# Editing an antibody Fv against acylphosphatase

The target was an acylphosphatase from unclassified Bacteroidota.

Target sequence: MNSVSRVRIVITGNAQRVGFRHRAFQAAVALGITGKAMYVDQSLVIEAEGNDSDLGMFISWCHKGPAGSVIDNIEVVAIEKLHSKSFDIVSGVLAAKPLVTINV

Starting Fv, with each chain numbered sequentially: VH: EVQLQQSGPDLVKPGASVKISCKTSGYTFTDNSMHWVKQSHGKSLEWIGGIYPDSGRTSYNQKFKDKATMTVDKSSSTGYMELRSLTSEDSAVYYCTRIGFDDDSFTITVYWGQGTLVTVSS VL: DIQMTQTTSSLSASLGDRVTITCSASQGILFSLNWYQQKPDGTVKLLIYYASKLGSGVPSRFSGSGSGTDYSLTISNLEPEDIATYYCQQFLPYPWTFGGGTKLEIK

Computed backbone of the complex, before any changes:
Amino acid sequence: MNSVSRVRIVITGNAQRVGFRHRAFQAAVALGITGKAMYVDQSLVIEAEGNDSDLGMFISWCHKGPAGSVIDNIEVVAIEKLHSKSFDIVSGVLAAKPLVTINV
Amino acid sequence: EVQLQQSGPDLVKPGASVKISCKTSGYTFTDNSMHWVKQSHGKSLEWIGGIYPDSGRTSYNQKFKDKATMTVDKSSSTGYMELRSLTSEDSAVYYCTRIGFDDDSFTITVYWGQGTLVTVSS
Amino acid sequence: DIQMTQTTSSLSASLGDRVTITCSASQGILFSLNWYQQKPDGTVKLLIYYASKLGSGVPSRFSGSGSGTDYSLTISNLEPEDIATYYCQQFLPYPWTFGGGTKLEIK
């Protein structure tokens, strides 16, 4: 009934320098969600894995965000489960890769 | 007690603008978001957008981004929505809503204003 | 955009009945669904949030269930004050969208 899923959440706007990744980690721990939070170019990208109901609550938190954040859009896409064991904060800002899903 | 008191009904001419107010009490205005909803005569409800009073941050439904402007006045705990370039299709009841999210319990509370009827005369 | 569909636009039932109102989403919404009650005078209140959690001050005869794309609101032991229109709303991605409503009448 309450299955486990993994989603990629892409938050656009000015989400940097407001502690968004750390607050996302706190929310994820509270909801039993695993995955990671990272900045990719000008976006905050969160991969979240957990029970569907807990994911819904986590995404609701993302709409609120921490104080000082500017959220223009939130996209949510289902992705393949990785069976993550923790929720990790990825340091720094990653460059977005080209749309090339080739032989890796 | 949480209350959202909207301004009274407006009868306006095509091409004009109207500004609806939503005065709040019974909660900390800056801790919660305010959203606006249109209800047309056919009973459809449409989300117009939301505003966070502490930062003024807004998110608009793309359908309304050229029609509606949301603002807040923190000193009076009042939100506003201005509708511009009015046509008969803008005749509707407009609601403000207050949405609270408790970070610790992940509880949601939602309160609605009483609605404001806007009628665009022929 | 996620389309929310309430296929039953109006429903008649007797006092004391159990009534179920359905709502479907065009894609999965991860339980991110609210139910609202709009009384004939236009007042609106939250009944259910996160598909199944009871809103503050809402009588326990109201309950919500469902998952994935299919959700329902159940009213047990129908009372006269339950005359209203009931709307579902998803709040997963923007824009937030509503079902078309189900008007409940008591015979």

All structures and binding effects described here were computed, and none was measured.

## Round 1: light Phe31→Lys

Light Phe31→Lys left the Fv a weaker predicted binder. In CDR-L1, the phenylalanine had rested against target Asp52 and Ser53, whereas lysine kept only Ser53. No salt bridge formed with the aspartate, suggesting that covering this helical surface mattered more than matching its charge. The starting Fv remained the working design.

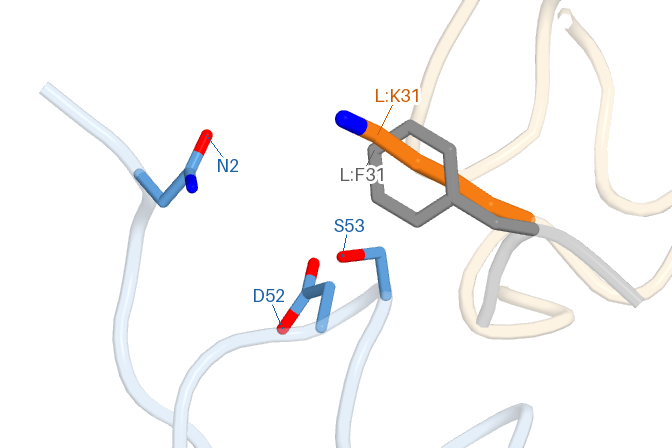
Light Phe31→Lys beside target Asn2, Asp52 and Ser53, with the old side chain gray, the new one orange and target residues blue. The close-ups each come from a single predicted structure, whose polar contacts are dashed; the discussion ignores those that don't recur across predictions.

## Round 2: heavy Phe106→Leu, light Phe31→Arg and Phe91→Gln

Together, heavy Phe106→Leu, light Phe31→Arg and light Phe91→Gln made predicted binding far worse. Heavy Phe106 in CDR-H3 had covered target Ala27, Ala30, Leu31 and Met57. Light Phe31 had lain against target Asp52 and Ser53, while light Phe91 in CDR-L3 grazed target Ser60 and His63. Without these rings the Fv could not be placed reliably, and this round could not separate their contributions.

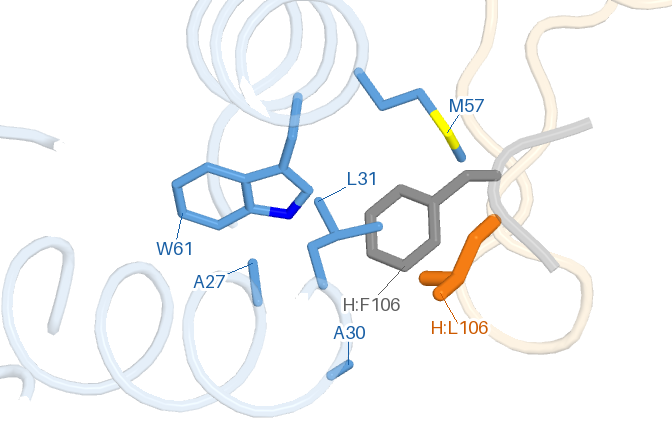
Heavy Phe106→Leu with target Ala27, Ala30, Leu31, Met57 and Trp61.

## Round 3: light Lys53→Leu

Introducing light Lys53→Leu lowered predicted binding. At this CDR-L2 position, both side chains only brushed target Met57, so the contacts did not explain the loss.

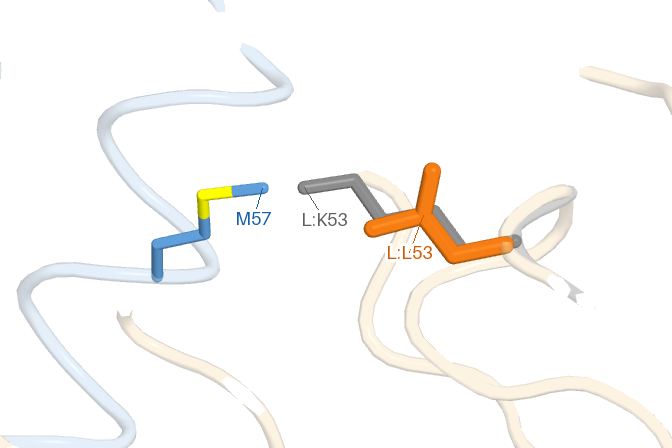
Light Lys53→Leu near target Met57.

## Round 4: heavy Arg57→Val

The heavy Arg57→Val variant was greatly impaired in predicted binding. From CDR-H2, arginine had hydrogen-bonded to the backbone of target His63 and Lys64 and leaned on target Val70 and Ile71. Valine's short side chain cannot donate hydrogen bonds, which may explain why no dependable binding geometry emerged.

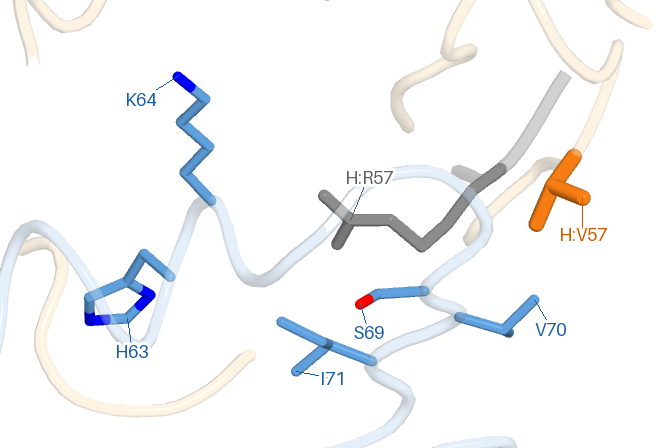
Heavy Arg57→Val with target His63, Lys64, Val70 and Ile71.

## Round 5: heavy Phe106→Leu

Alone, heavy Phe106→Leu left the Fv a far weaker predicted binder. Its placement on the target became uncertain, as in round 2. Leucine preserved hydrophobicity, so the nonpolar patch of target Ala27, Ala30, Leu31 and Met57 apparently needed the size or flat face of the ring as well.

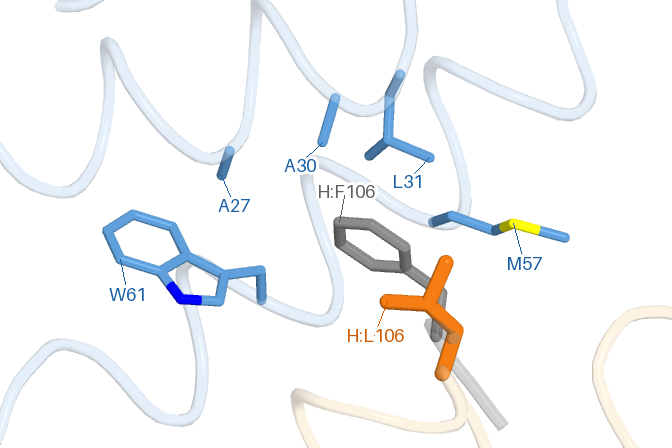
Heavy Phe106→Leu beside target Ala27, Ala30, Leu31 and Met57.

## Round 6: heavy Ile108→Asn

Heavy Ile108→Asn made the Fv bind worse in the model. Old and new residues alike only grazed target Ser60, leaving no direct explanation. The hydrophobic isoleucine may have helped hold CDR-H3 in shape.

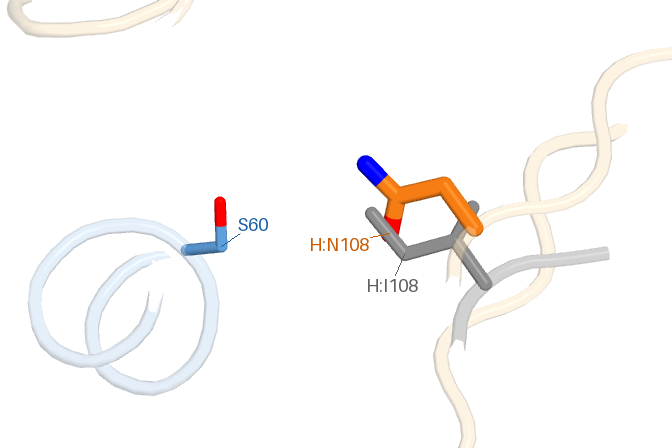
Heavy Ile108→Asn near target Ser60.

## Round 7: light Tyr50→Gly

Introducing light Tyr50→Gly left predicted binding about the same. The CDR-L2 tyrosine had covered target Met57 and Ser60 and hydrogen-bonded to the serine. Glycine made no lasting contact, and light Leu30 lost target Asp52.

Gains elsewhere may have compensated: heavy Arg57 formed a salt bridge with target Asp72, heavy Tyr52 met target Val70, and heavy Phe101 reached target Met57. The edit was not kept.

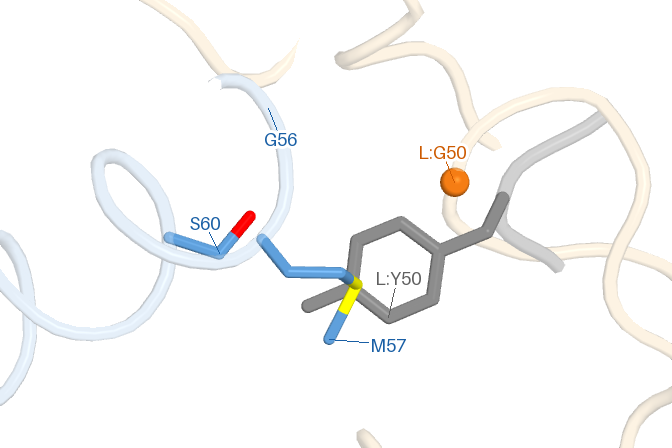
Light Tyr50→Gly with target Gly56, Met57 and Ser60.

## Round 8: heavy Phe101→Gly

In predicted binding, the heavy Phe101→Gly variant was impaired. This CDR-H3 residue had nestled against target Ser60, Trp61 and Lys64, with a hydrogen bond from its backbone to the lysine. Glycine retained only a faint contact with that lysine. Removing the side chain probably left a gap and loosened the loop.

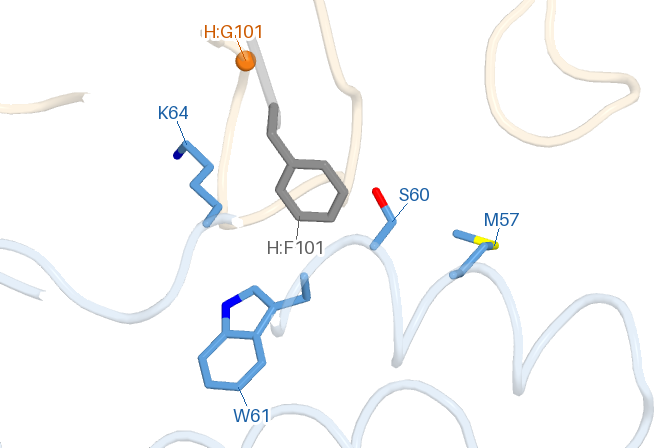
Heavy Phe101→Gly with target Met57, Ser60, Trp61 and Lys64.

## Round 9: light Tyr94→Arg

Light Tyr94→Arg left the Fv a far stronger predicted binder. The CDR-L3 tyrosine had simply rested on target His63. Arginine lay along target His63, Ile71 and Asn73, hydrogen-bonding to the backbones of the first two and to the histidine side chain. Its own backbone paired with that of target Ile74. Heavy Ser59 also gained a hydrogen bond to the backbone of target Asp72, and heavy Phe106 reached target Trp61.

Arginine's length and multiple donors seemed well suited to bridging the target's helix and neighboring strand. This variant became the working design.

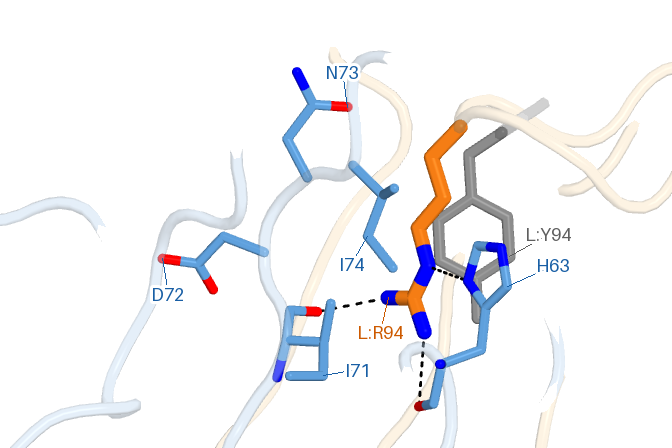
Light Tyr94→Arg with target His63 and Ile71 through Ile74.

## Round 10: heavy Tyr52→Phe, light Ser32→Lys and Tyr50→Asp

Combining heavy Tyr52→Phe, light Ser32→Lys and light Tyr50→Asp made predicted binding far worse than the new working design's. Heavy Tyr52 in CDR-H2 had touched target Val70 and hydrogen-bonded to the backbone of target Ile71. Light Ser32 had skimmed target Gly56 and Ser60, and light Tyr50 had covered target Met57 and Ser60. No reliable complex emerged, and the lost hydroxyl could not be weighed separately from the new charges.

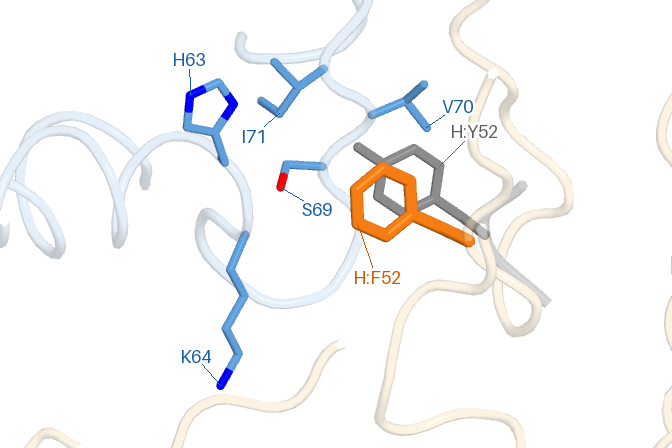
Heavy Tyr52→Phe, overlaid on the earlier design's pose, with target His63, Lys64, Val70 and Ile71.

## Round 11: heavy Ile108→Thr

Introducing heavy Ile108→Thr reduced predicted binding. Its glancing contact with target Ser60 disappeared, and heavy Phe106 lost target Met57. Both polar replacements had now fared worse, suggesting that isoleucine supported the loop presenting that ring.

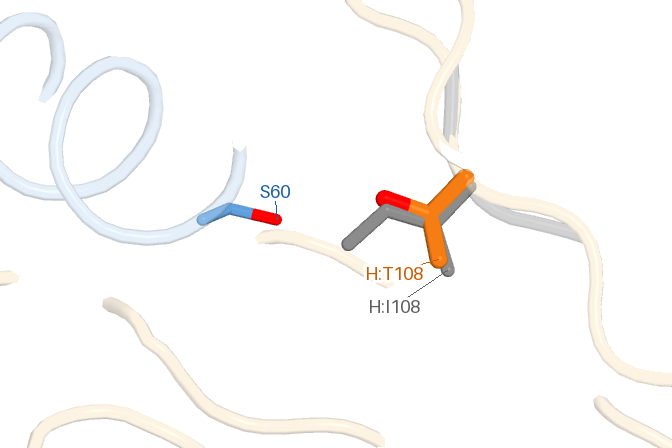
Heavy Ile108→Thr near target Ser60.

## Round 12: light Phe91→Trp

The light Phe91→Trp variant showed impaired binding in the model. Its backbone still hydrogen-bonded to target His63, but the bond from the heavy Phe101 backbone to target Lys64 was lost. The larger ring may have disturbed CDR-H3.

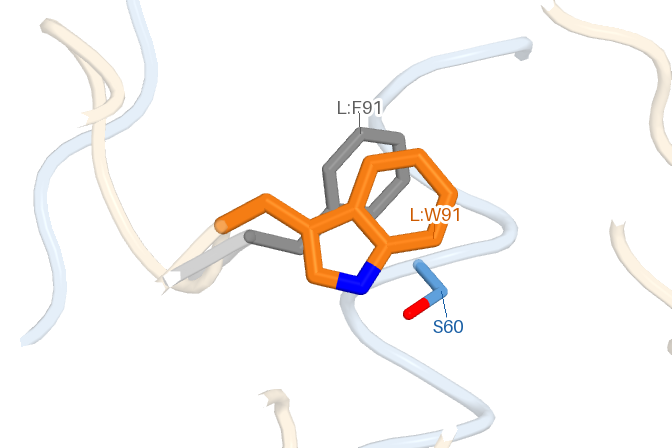
Light Phe91→Trp near target Ser60.

## Round 13: heavy Phe101→Ile

Heavy Phe101→Ile left the Fv a stronger predicted binder. In the working design, phenylalanine had lain against target Ser60 and Lys64. Isoleucine instead met target Trp61 and Lys64, giving up the backbone hydrogen bond to the lysine, while light Phe91 settled against target His63. Taken with the glycine result, this suggested a need for hydrophobic bulk that did not have to be aromatic. The edit was carried forward.

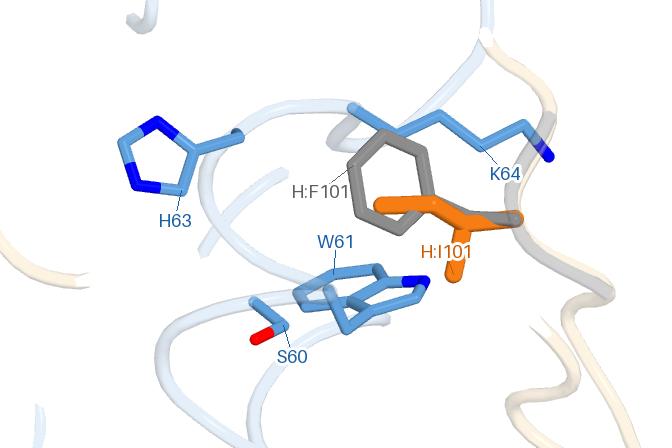
Heavy Phe101→Ile with target Ser60, Trp61, His63 and Lys64.

## Round 14: light Pro93→Leu

Light Pro93→Leu made little difference to predicted binding. The CDR-L3 proline had grazed target Ile74, whereas leucine rested on target Val76. Light Lys53 also gained target Met57. However, light Leu92 lost target Val76, and light Phe91 lost its packing and hydrogen bond with target His63. Gains and losses apparently cancelled, and the working design stood.

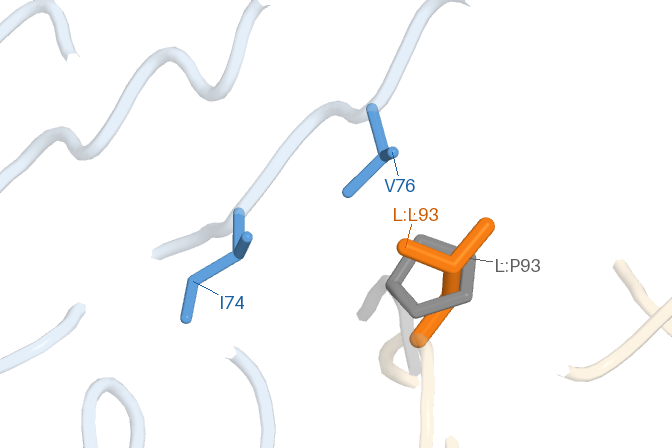
Light Pro93→Leu with target Ile74 and Val76.

## Round 15: heavy Tyr52→Ile, Arg57→Ser and Asp103→Gln

Introducing heavy Tyr52→Ile, Arg57→Ser and Asp103→Gln sharply lowered predicted binding. Heavy Ile52 only brushed target Ser69, losing the tyrosine's hold on target Val70 and Ile71, although heavy Ser57 still touched that valine. In CDR-H3, aspartate had formed a salt bridge with target Lys64 and a hydrogen bond with target Trp61. Glutamine instead leaned on the tryptophan and hydrogen-bonded to target Arg23. Losing the charge pair plausibly contributed, but that edit was not isolated.

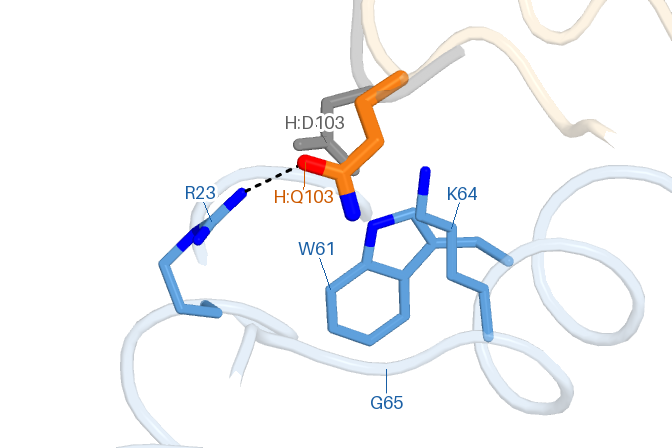
Heavy Asp103→Gln with target Arg23, Trp61, Lys64 and Gly65.

## Round 16: heavy Ile101→Leu, light Pro93→Leu and Trp96→Phe

With heavy Ile101→Leu, light Pro93→Leu and light Trp96→Phe, predicted binding was improved. Heavy Leu101 kept target Trp61, traded packing on target Lys64 for Ser60, and restored the backbone hydrogen bond to the lysine. Light Leu93 reached target Val76, while light Phe96 stayed against target His63 without the tryptophan's hydrogen bond.

Elsewhere, heavy Tyr52 left target Val70 and Ile71 to bond with the backbone of target His63. Heavy Ser59 lost its bond to target Ile71, and light Phe31 gained target Asn2. Light Pro93→Leu had been neutral alone and the other edits were not separated, so the gain belonged to the combination. All three entered the working design.

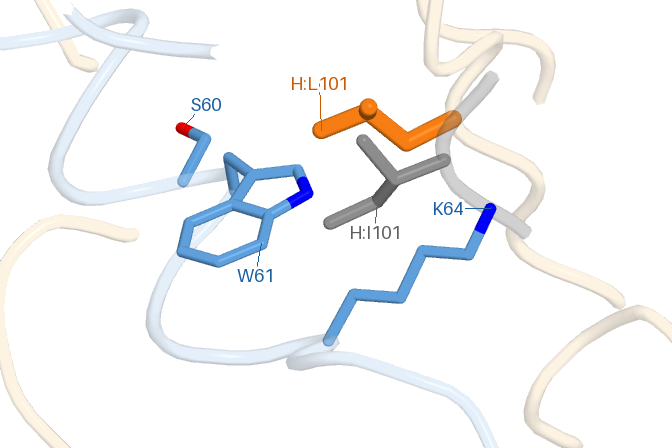
Heavy Ile101→Leu with target Ser60, Trp61 and Lys64.

## Round 17: heavy Tyr52→Arg, light Tyr50→Asn and Leu92→Glu

Heavy Tyr52→Arg, light Tyr50→Asn and light Leu92→Glu left the Fv a much weaker predicted binder. Heavy Arg52 hydrogen-bonded to the target backbone at Lys64, Pro66 and Ser69 instead of His63. Light Asn50 kept target Met57 and exchanged target Ser60 for hydrogen bonds with Ser53. Light Glu92 retained leucine's packing on target Ile59 and its backbone bond to target His63.

The added hydrogen bonds offered no obvious reason for the decline. Placing a charge against a nonpolar isoleucine may have been costly, but this was not tested alone.

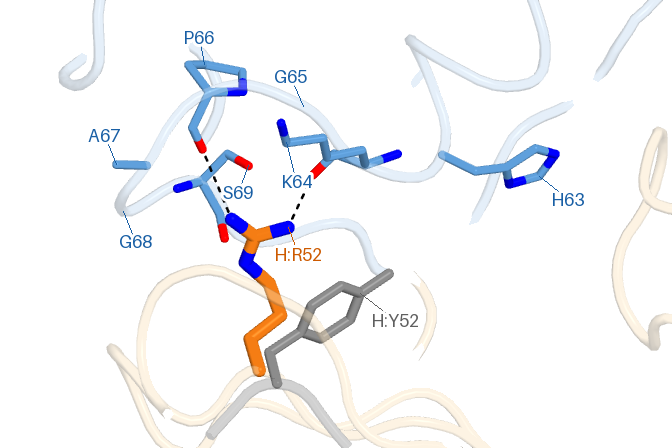
Heavy Tyr52→Arg with target His63 through Ser69.

## Round 18: light Tyr50→Arg, Leu92→Asn and Phe96→Val

Light Tyr50→Arg, Leu92→Asn and Phe96→Val made the Fv bind far worse in the model. Light Arg50 kept target Met57 but not Ser60, light Asn92 merely skimmed target Gly56, Ile59 and His63, and light Val96 made no persistent contact. Light Arg94 also lost its hydrogen bonds to target His63. Although heavy Arg57 gained a bond there, the combination appeared to loosen CDR-L3's grip on the histidine, and it was discarded.

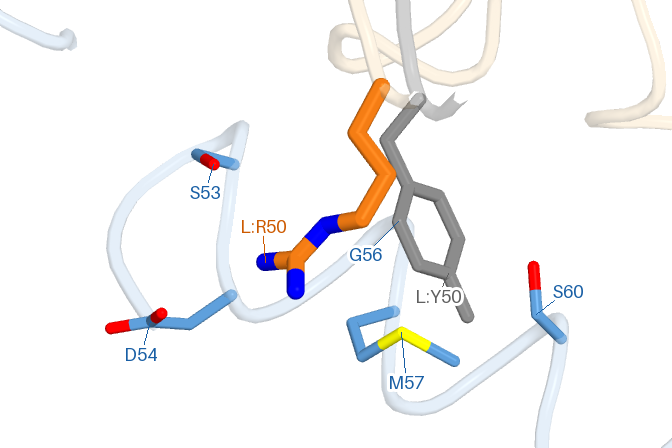
Light Tyr50→Arg with target Ser53, Gly56, Met57 and Ser60.

## The resulting design

The best design came from round 16 and was predicted to bind far better than the starting Fv. It carried heavy Phe101→Leu and light Pro93→Leu, Tyr94→Arg and Trp96→Phe, and its interface was modelled with confidence.

Final sequence: VH: EVQLQQSGPDLVKPGASVKISCKTSGYTFTDNSMHWVKQSHGKSLEWIGGIYPDSGRTSYNQKFKDKATMTVDKSSSTGYMELRSLTSEDSAVYYCTRIGLDDDSFTITVYWGQGTLVTVSS VL: DIQMTQTTSSLSASLGDRVTITCSASQGILFSLNWYQQKPDGTVKLLIYYASKLGSGVPSRFSGSGSGTDYSLTISNLEPEDIATYYCQQFLLRPFTFGGGTKLEIK

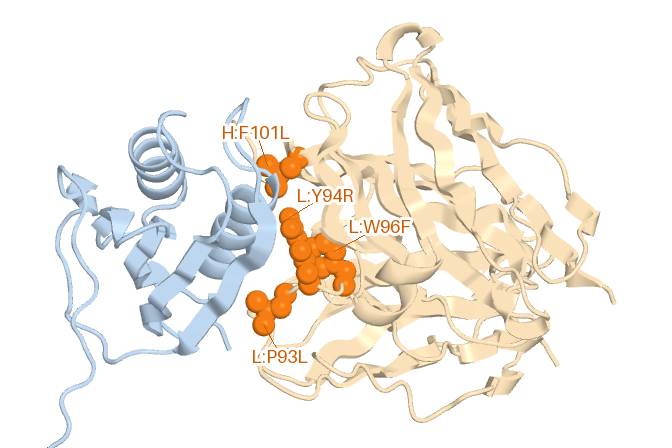
The final complex, with the target pale blue, the binder pale orange and side chains that differ from the start as orange spheres.

## What this target wants from a binder

The predictions favored arginine at light 94, bridging target His63 and the strand around Ile71, and phenylalanine at heavy 106, covering the target's nonpolar patch around Leu31 and Met57. They also favored arginine over valine at heavy 57, an aliphatic side chain at heavy 101 against target Trp61, and a ring at light 31. Support for heavy Tyr52, the salt bridge from heavy Asp103 to target Lys64, and hydrophobic residues at light 92 and 96 was less direct, coming only from combined edits.

The predictions disfavored shrinking heavy 57 or 106, glycine at heavy 101, polar residues at heavy 108, lysine at light 31, leucine at light 53 and tryptophan at light 91. They also disfavored exchanging several aromatic or nonpolar contact residues for polar or charged ones at once, even where new hydrogen bonds formed.